Researcher: The target is a DUF1905 domain-containing protein from Actinomycetota, possibly a single domain of it: MWPLRARTGEGSTAVDVTGEIVHWRGPSPFHFVRLPDELAAEVAEVSRDVTYGWGMVPVDAALGATRWTTSLFPKNGGYLLPVKDVVRRTEGVDVGDVVTVSMEIRVRR

The starting minibinder has 83 residues: DKKMEKKLKEVVKVIKEEFLEYKERKRKEGLDAELNFAAYIAEDGDGIEVDLALDVNGELRYLEEFTVKDAEEARRRMRRILQ

A model of the two together, with the target as the first chain:
């Protein structure tokens, strides 16, 4: 059940993202869930109205009992949702697990 | 709040300025740099959180989430990232 923090009439929408946790190796290892293409297209349509910056889309995310803030990362024509190390450790999930993350795009104001 | 929103806008301006200088430098070296970032007031209201990814020739070079207190700190951080 989502928290009742959304302002009345703000039009904020939280959605579920189901996918496999994947790992990007590099100087700093990263973990993500990729958004389905249809949802990614919807995010792209609204992205310039919700952020200060370029390309990234700030979200509130939840997995199990753990919440975090992050930004959707545009890559290869879609979006990746970062799953922070503390979230993975707290919820006991890792690369290869299929998870469902609830996300809500953060609205300026 | 207006003080933090002003800091947010100043941080965004600095990040763009530092990257555009870097992008031009990389273009002269024959490389194509791209930046994606978002900045927002940190959840606890103390500082500006920046989510940032840097690509060079389509290859991800840097991806980090960090917090800065003001534009001066943002400029120092960007100069370290963009070396």
């Amino acid at each position: 059940m989502w928290p009742l923090r959304a302002r009345t009439g703000e039009g904020s929408t939280a959605v579920d993202v189901t996918g496999e946790i994947v790992h990007w190796r590099g100087p700093s290892p990263f973990h993500f869930v990729r958004l389905p293409d249809e949802l990614a297209a919807e995010v792209a349509e609204v992205s310039r109205d919700v952020t200060y910056g370029w390309g990234m889309v700030p979200v509130d995310a939840a997995l199990g009992a753990t919440r975090w803030t992050t930004s959707l990362f545009p890559k290869n024509g879609g979006y990746l949702l970062p799953v922070k190390d503390v979230v993975r450790r707290t919820e006991g999930v890792d690369v290869g697990d299929v998870v469902t993350v609830s996300m809500e795009i953060r609205v300026r104001r | 709040d207006k003080k933090m929103e002003k800091k947010l806008k100043e941080v965004v301006k600095v990040i763009k300025e530092e990257f555009l200088e870097y992008k031009e430098r990389k273009r002269k070296e024959g490389l194509d740099a791209e930046l994606n970032f978002a900045a927002y007031i940190a959840e606890d209201g103390d500082g500006i959180e920046v989510d940032l990814a840097l690509d060079v020739n389509g290859e991800l070079r840097y991806l980090e989430e960090f917090t800065v207190k003001d534009a001066e700190e943002a400029r120092r951080r960007m100069r370290r990232i963009l070396q």

Where do they meet?

Modeller: The structures and binding outcomes here all rest on computation, not measurement. The binder's first helix and first strand lie against the target loop carrying Y52 and W54. Its second and third strands cover target W24, F30 and the stretch from T70 to K75. Each round modifies the parent sequence, the best so far, and only improvements carry forward.

Researcher: What do D51E and D55S do in the second strand?

Modeller: The pair is computed to be unfavorable. E51 keeps hydrogen bonding to target S71 and adds a salt bridge to R106, but S55 loses the bridge to target K75. That loss may outweigh the gain.

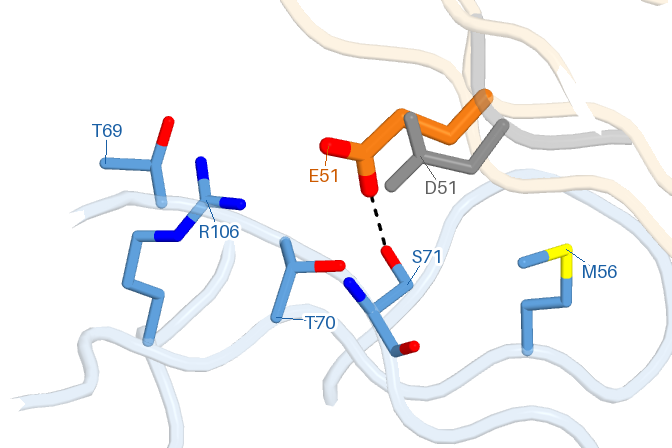
D51->E is shown with target T70, S71 and R106, with the old side chain gray, the new one orange and target residues blue. The close-ups each come from a single predicted structure, whose polar contacts are dashed; only those that persist from model to model count as bonds in the text.

Researcher: And F37->W with A39->F in the first strand?

Modeller: Predicted binding is far weaker. The original residues make backbone hydrogen bonds to target W54 and Y52. The variant cannot be placed reliably, so its contacts offer no explanation.

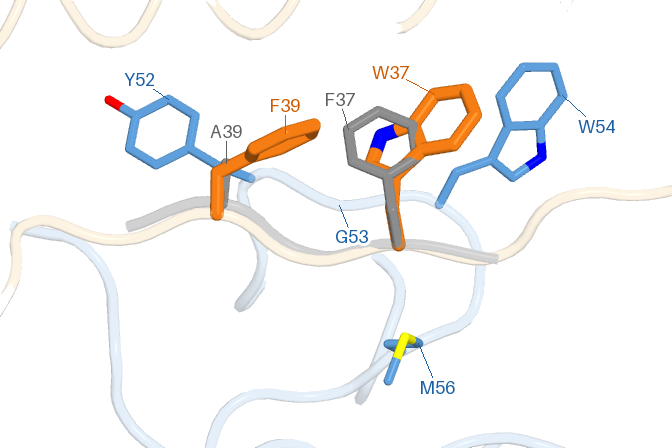
F37->W and A39->F appear beside target Y52, G53 and W54.

Researcher: What about E49->W and D51->Q in the second strand?

Modeller: They underperform in silico. W49 rests on target T70, where E49 had little contact, and Q51 preserves hydrogen bonding to target S71. Binder E65 loses its hydrogen bond to T70, a possible cost.

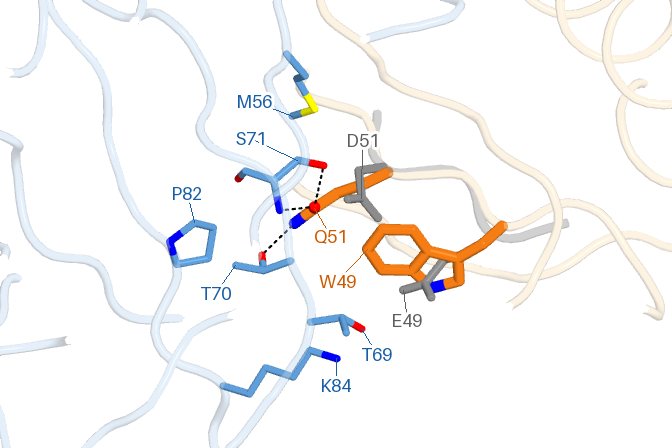
D51->Q and E49->W appear with target M56, T70 and S71.

Researcher: Suppose D51->Q comes with F37->L?

Modeller: That is computed to be highly unfavorable. No dependable bound arrangement emerges. Removing the ring that lies on target G53 and W54 may contribute, but neither substitution is tested alone.

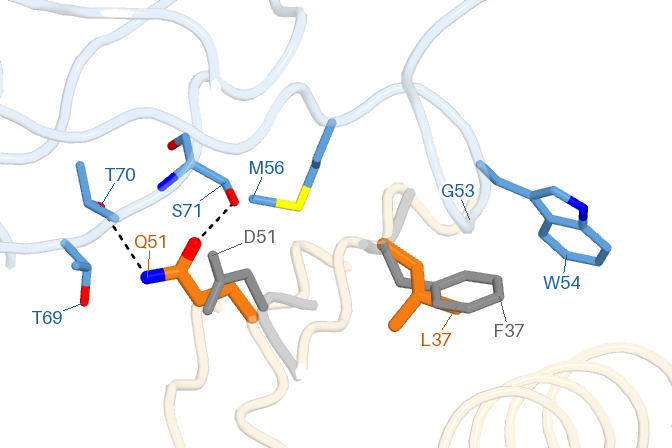
F37->L and D51->Q sit near target G53, W54 and S71.

Researcher: How do L35->F, in the first strand, and D51->Y fare?

Modeller: The design is predicted to bind more weakly. F35 contacts target W54, as leucine does. Y51 lies against target M56, T70 and S71 without aspartate's hydrogen bonds, suggesting that packing alone is a poor replacement here.

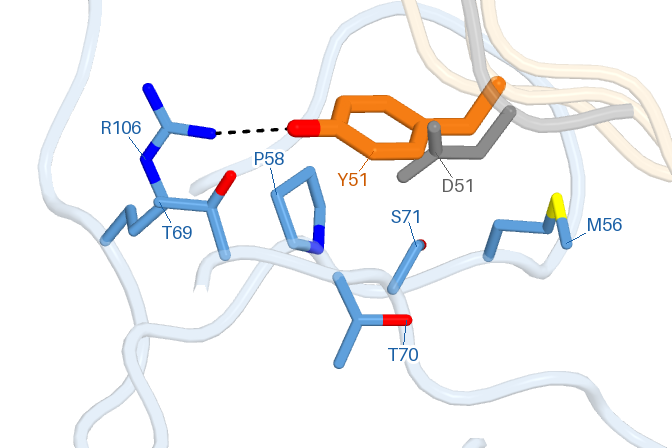
D51->Y is drawn with target M56, T70 and S71.

Researcher: What about L35->M with E65->Q in the third strand?

Modeller: Predicted binding is essentially unchanged, so the parent sequence stays. M35 still meets target W54. Q65 gives up contact with target T70 and trades the K84 salt bridge for a hydrogen bond, so the charge seems dispensable.

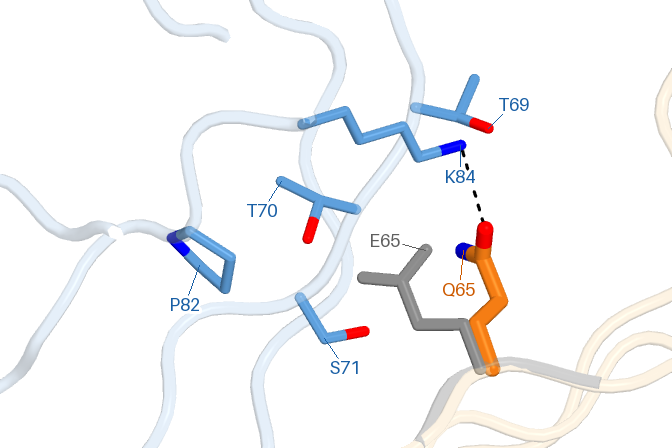
E65->Q appears beside target T70 and K84.

Researcher: And K16->S in the first helix, with N36->I and Y40->V in the first strand?

Modeller: They underperform badly in silico. In the parent sequence, these positions touch target W54, P74, and P58 plus R106, respectively. The variant's placement is too uncertain to show which change matters.

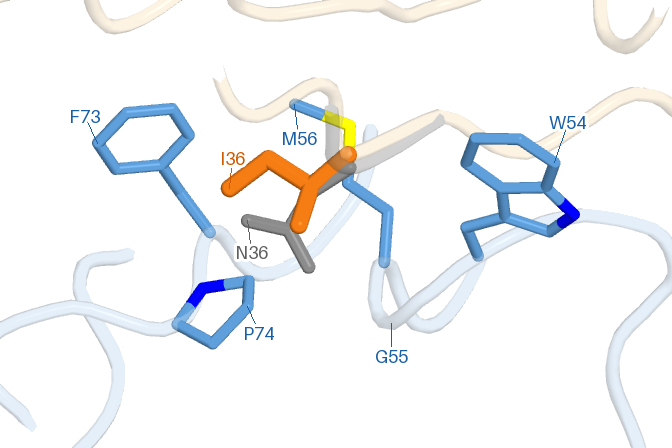
N36->I is shown near target M56, F73 and P74.

Researcher: What follows from D55->E, with R61->Y and E65->F in the third strand?

Modeller: This round is computed to be favorable, and all three carry forward. E55 retains the salt bridge to target K75 and reaches F73. Y61 meets target P27, whereas arginine had no stable partner. F65 exchanges polar bonds for packing against target F30, T70, P82 and K84. Covering more nonpolar surface plausibly helps, though the credit cannot be divided.

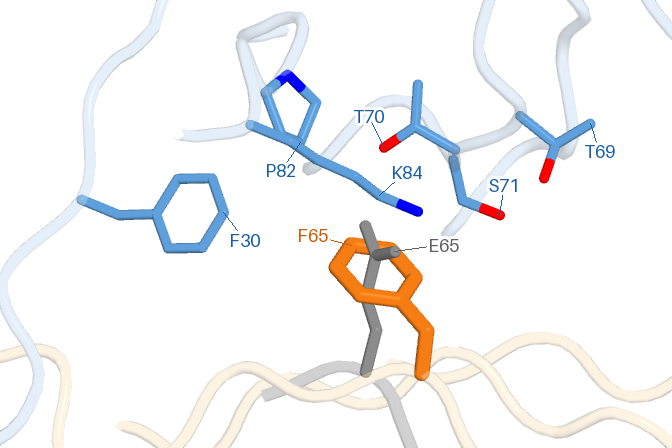
E65->F lies among target F30, T70, P82 and K84.

Researcher: How about L8->M in the first helix and A38->Y in the first strand?

Modeller: Binding is predicted to be much weaker. M8 keeps the contact with target Y52. A38 sits against target M56 and P58, while tyrosine leaves M56 and reaches V50, T51 and Y52. Binder Y40 loses target P58, so the added bulk may displace the strand.

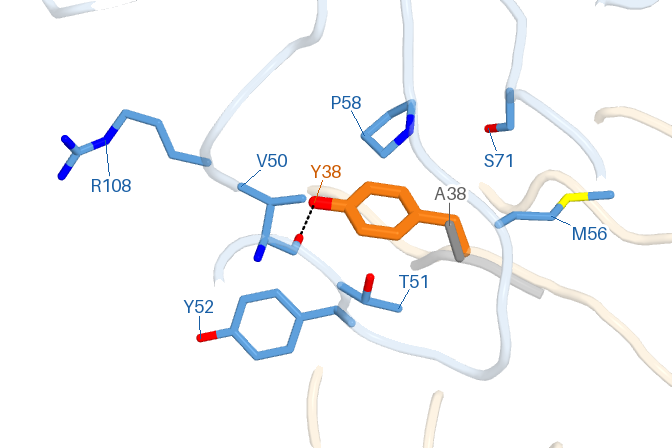
A38->Y appears with target V50, Y52, M56 and P58.

Researcher: And E43->D in a loop, with Y62->A in the third strand?

Modeller: The pair outperforms the parent sequence in silico and is kept. D43 forms a salt bridge with target R106, where E43 had no lasting contact, and binder E5 gains a hydrogen bond to target Y52. Position 62 only grazes target S28 either way, making the bridge the likelier, though unproven, explanation.

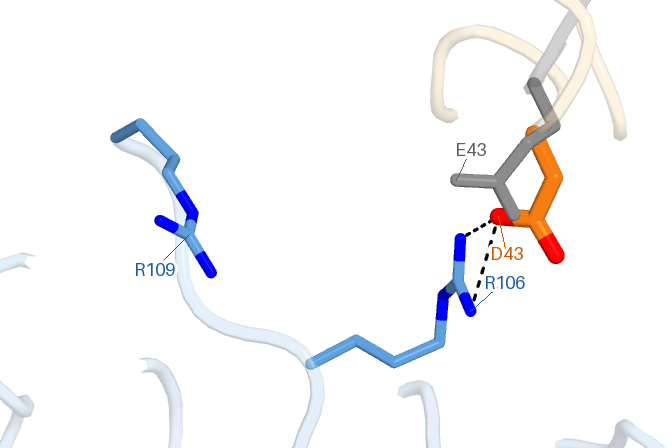
E43->D is drawn beside target R106 and R109.

Researcher: What does F37->W do alongside L60->H in the third strand?

Modeller: Together they are computed to be unfavorable. W37 adds target Y52, but binder K16, F19 and L20 all lose W54. H60 keeps target W24 and gains F30, yet loses leucine's contacts with F32 and F73 and its backbone bond to S28. Either disruption could matter.

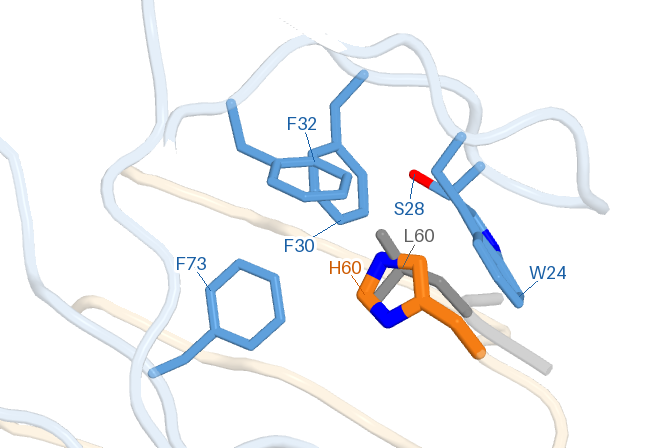
L60->H sits among target W24, S28, F30, F32 and F73.

Researcher: What about E49->R, F65->E and the loop substitution G58->D?

Modeller: They come out about level in silico and are not retained. R49 hydrogen bonds to the backbone of target T69, though near the like-charged K84. D58 loses the backbone bond to target K75, and E65 swaps aromatic packing for polar bonds to target T70 and K84. Gains and losses may cancel.

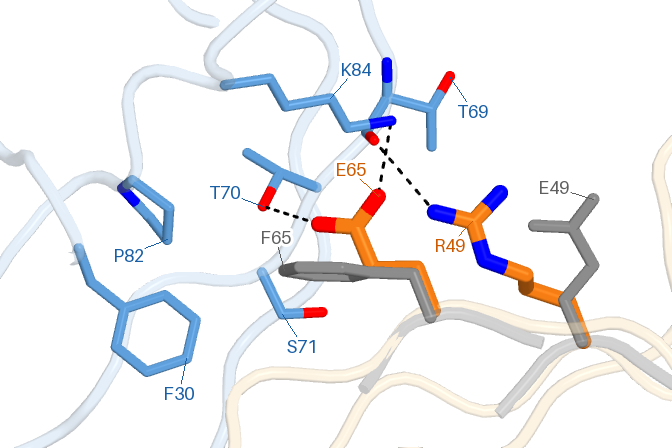
F65->E and E49->R appear with target T69, T70 and K84.

Researcher: And F37->Q with D51->H?

Modeller: This design is predicted to bind more tightly and becomes the parent sequence. H51 keeps a hydrogen bond to target S71, adds one to the T70 backbone, and extends packing to T69 and T70. Histidine may suit this spot by combining a compact ring with polar atoms. Q37 preserves the backbone bond to target W54, which gains a bond from binder L35 but loses contact with binder F19 and L20.

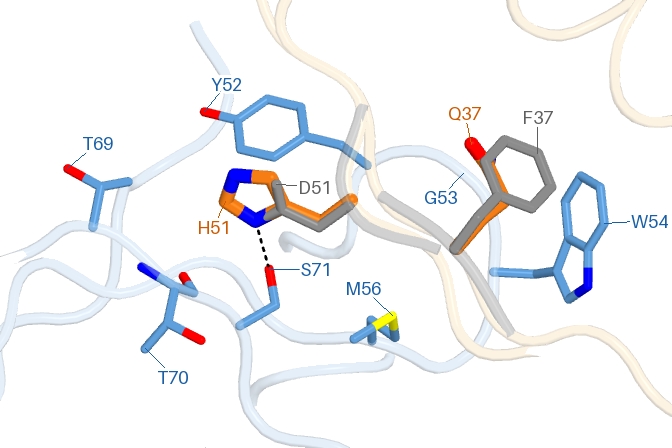
D51->H and F37->Q are shown with target W54, T69, T70 and S71.

Researcher: How do A39->F, H51->N and G58->W compare?

Modeller: They underperform by a wide margin in silico. F39 gains packing on target Y52 and G53, and W58 keeps the backbone bond to target K75. However, N51 loses target T69 and T70, while binder K16 and L35 stop packing against W54. Those losses probably dominate.

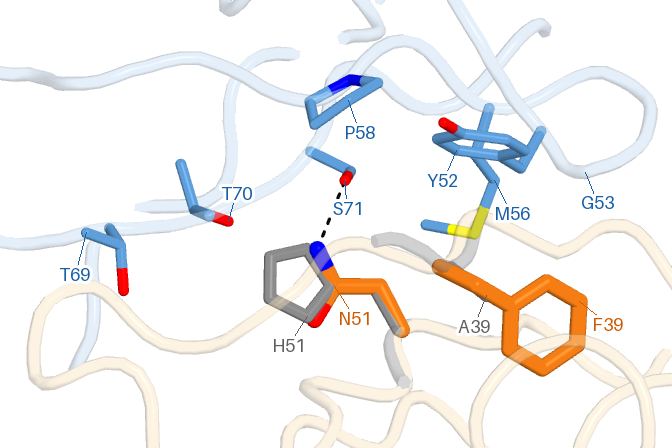
H51->N and A39->F lie near target Y52, G53, T70 and S71.

Researcher: What about Y40->E with L60->T?

Modeller: The computed effect is strongly unfavorable. E40 gains a salt bridge to target R106 but leaves P58. T60 keeps its backbone bond and touches target F30 instead of W24, F32 and F73. A small polar side chain probably covers that aromatic patch poorly.

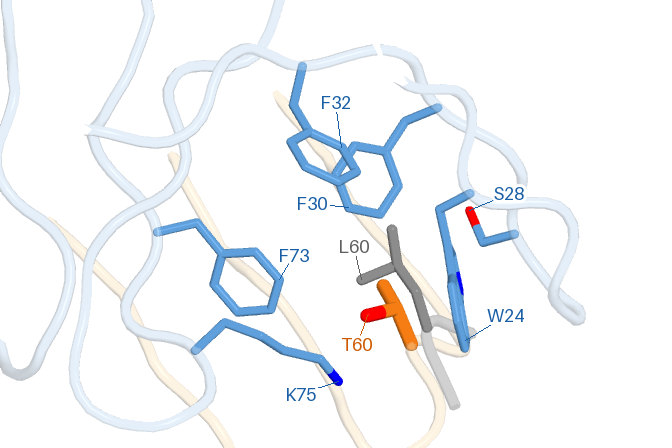
L60->T is drawn with target W24, F30, F32 and F73.

Researcher: Suppose Q37->F and F65->E restore two starting residues?

Modeller: Weaker binding is predicted. Target W54 regains binder F19 and L20 but loses the bond from L35. E65 recovers its polar bonds at the expense of packing on target F30 and P82. Since F65->E also appears in a neutral round, it cannot clearly take the blame.

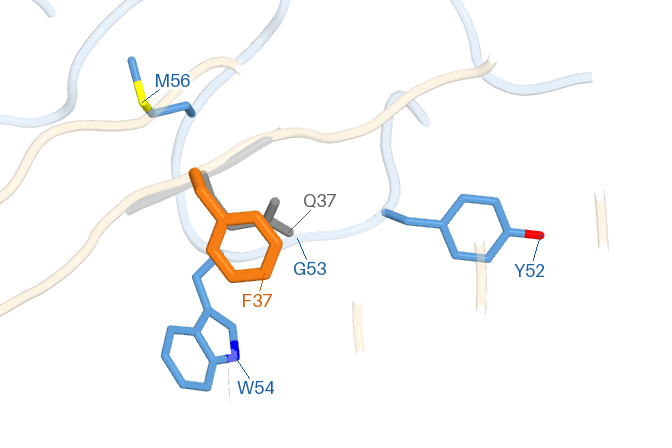
Q37->F appears beside target G53 and W54.

Researcher: And K16->I and L35->Y, with L63->G in the third strand?

Modeller: That variant is predicted to bind far more weakly. I16 and Y35 still touch target W54, although position 35 loses its backbone bond. Glycine removes leucine's packing against target F30, F32 and P82, and may also loosen the strand.

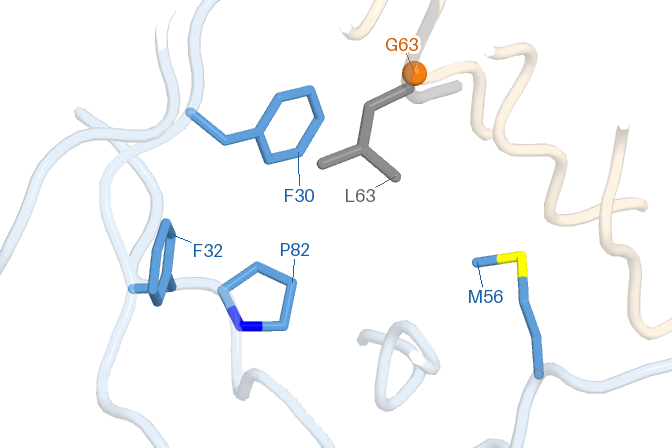
L63->G is shown with target F30, F32 and P82.

Researcher: What happens with Y40->F, F65->H and the second-strand substitution A53->S?

Modeller: They underperform severely in silico. F40 keeps tyrosine's contacts, but S53 loses target M56, and H65 only brushes target T69 and K84, abandoning F30 and P82. Lost nonpolar packing is a plausible cause.

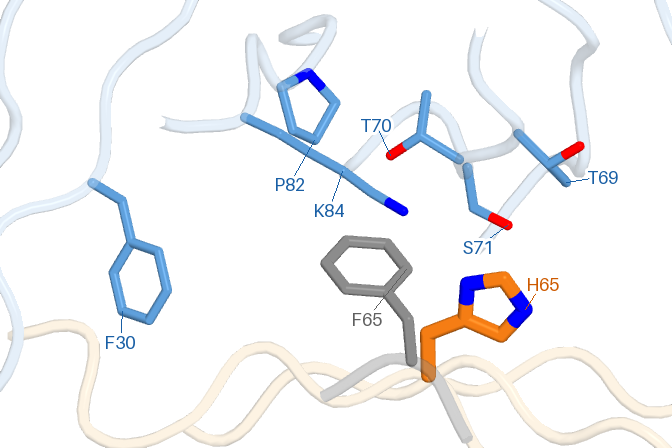
F65->H is drawn with target F30, T69, P82 and K84.

Researcher: Which design is best overall?

Modeller: It carries F37->Q, E43->D, D51->H, D55->E, R61->Y, Y62->A and E65->F. Its interface is modelled confidently, and it is predicted to bind far more tightly than the start: DKKMEKKLKEVVKVIKEEFLEYKERKRKEGLDAELNQAAYIADDGDGIEVHLALEVNGELYALEFFTVKDAEEARRRMRRILQ

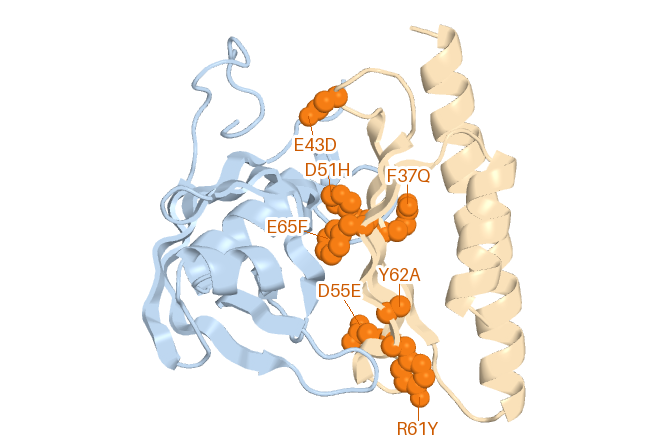
The final complex shows the target in pale blue and the binder in pale orange, with side chains changed from the start as orange spheres.

Researcher: What does this target want from a binder?

Modeller: The predictions favor a hydrophobic third strand, with binder L60, L63 and F65 covering target W24, F30, F32, F73 and P82, and binder Y61 on target P27. They favor backbone bonds from positions 35 and 37 to target W54, small residues at 38 and 53, and a ring at 40. Histidine at 51 supplies both packing and hydrogen bonds around target T70 and S71, while acidic D43 and E55 pair with target R106 and K75.

They argue against bulk at binder positions 38 and 39, polar residues at 60, glycine at 63 and histidine at 65. Because substitutions always come in groups here, each single-position preference remains an inference.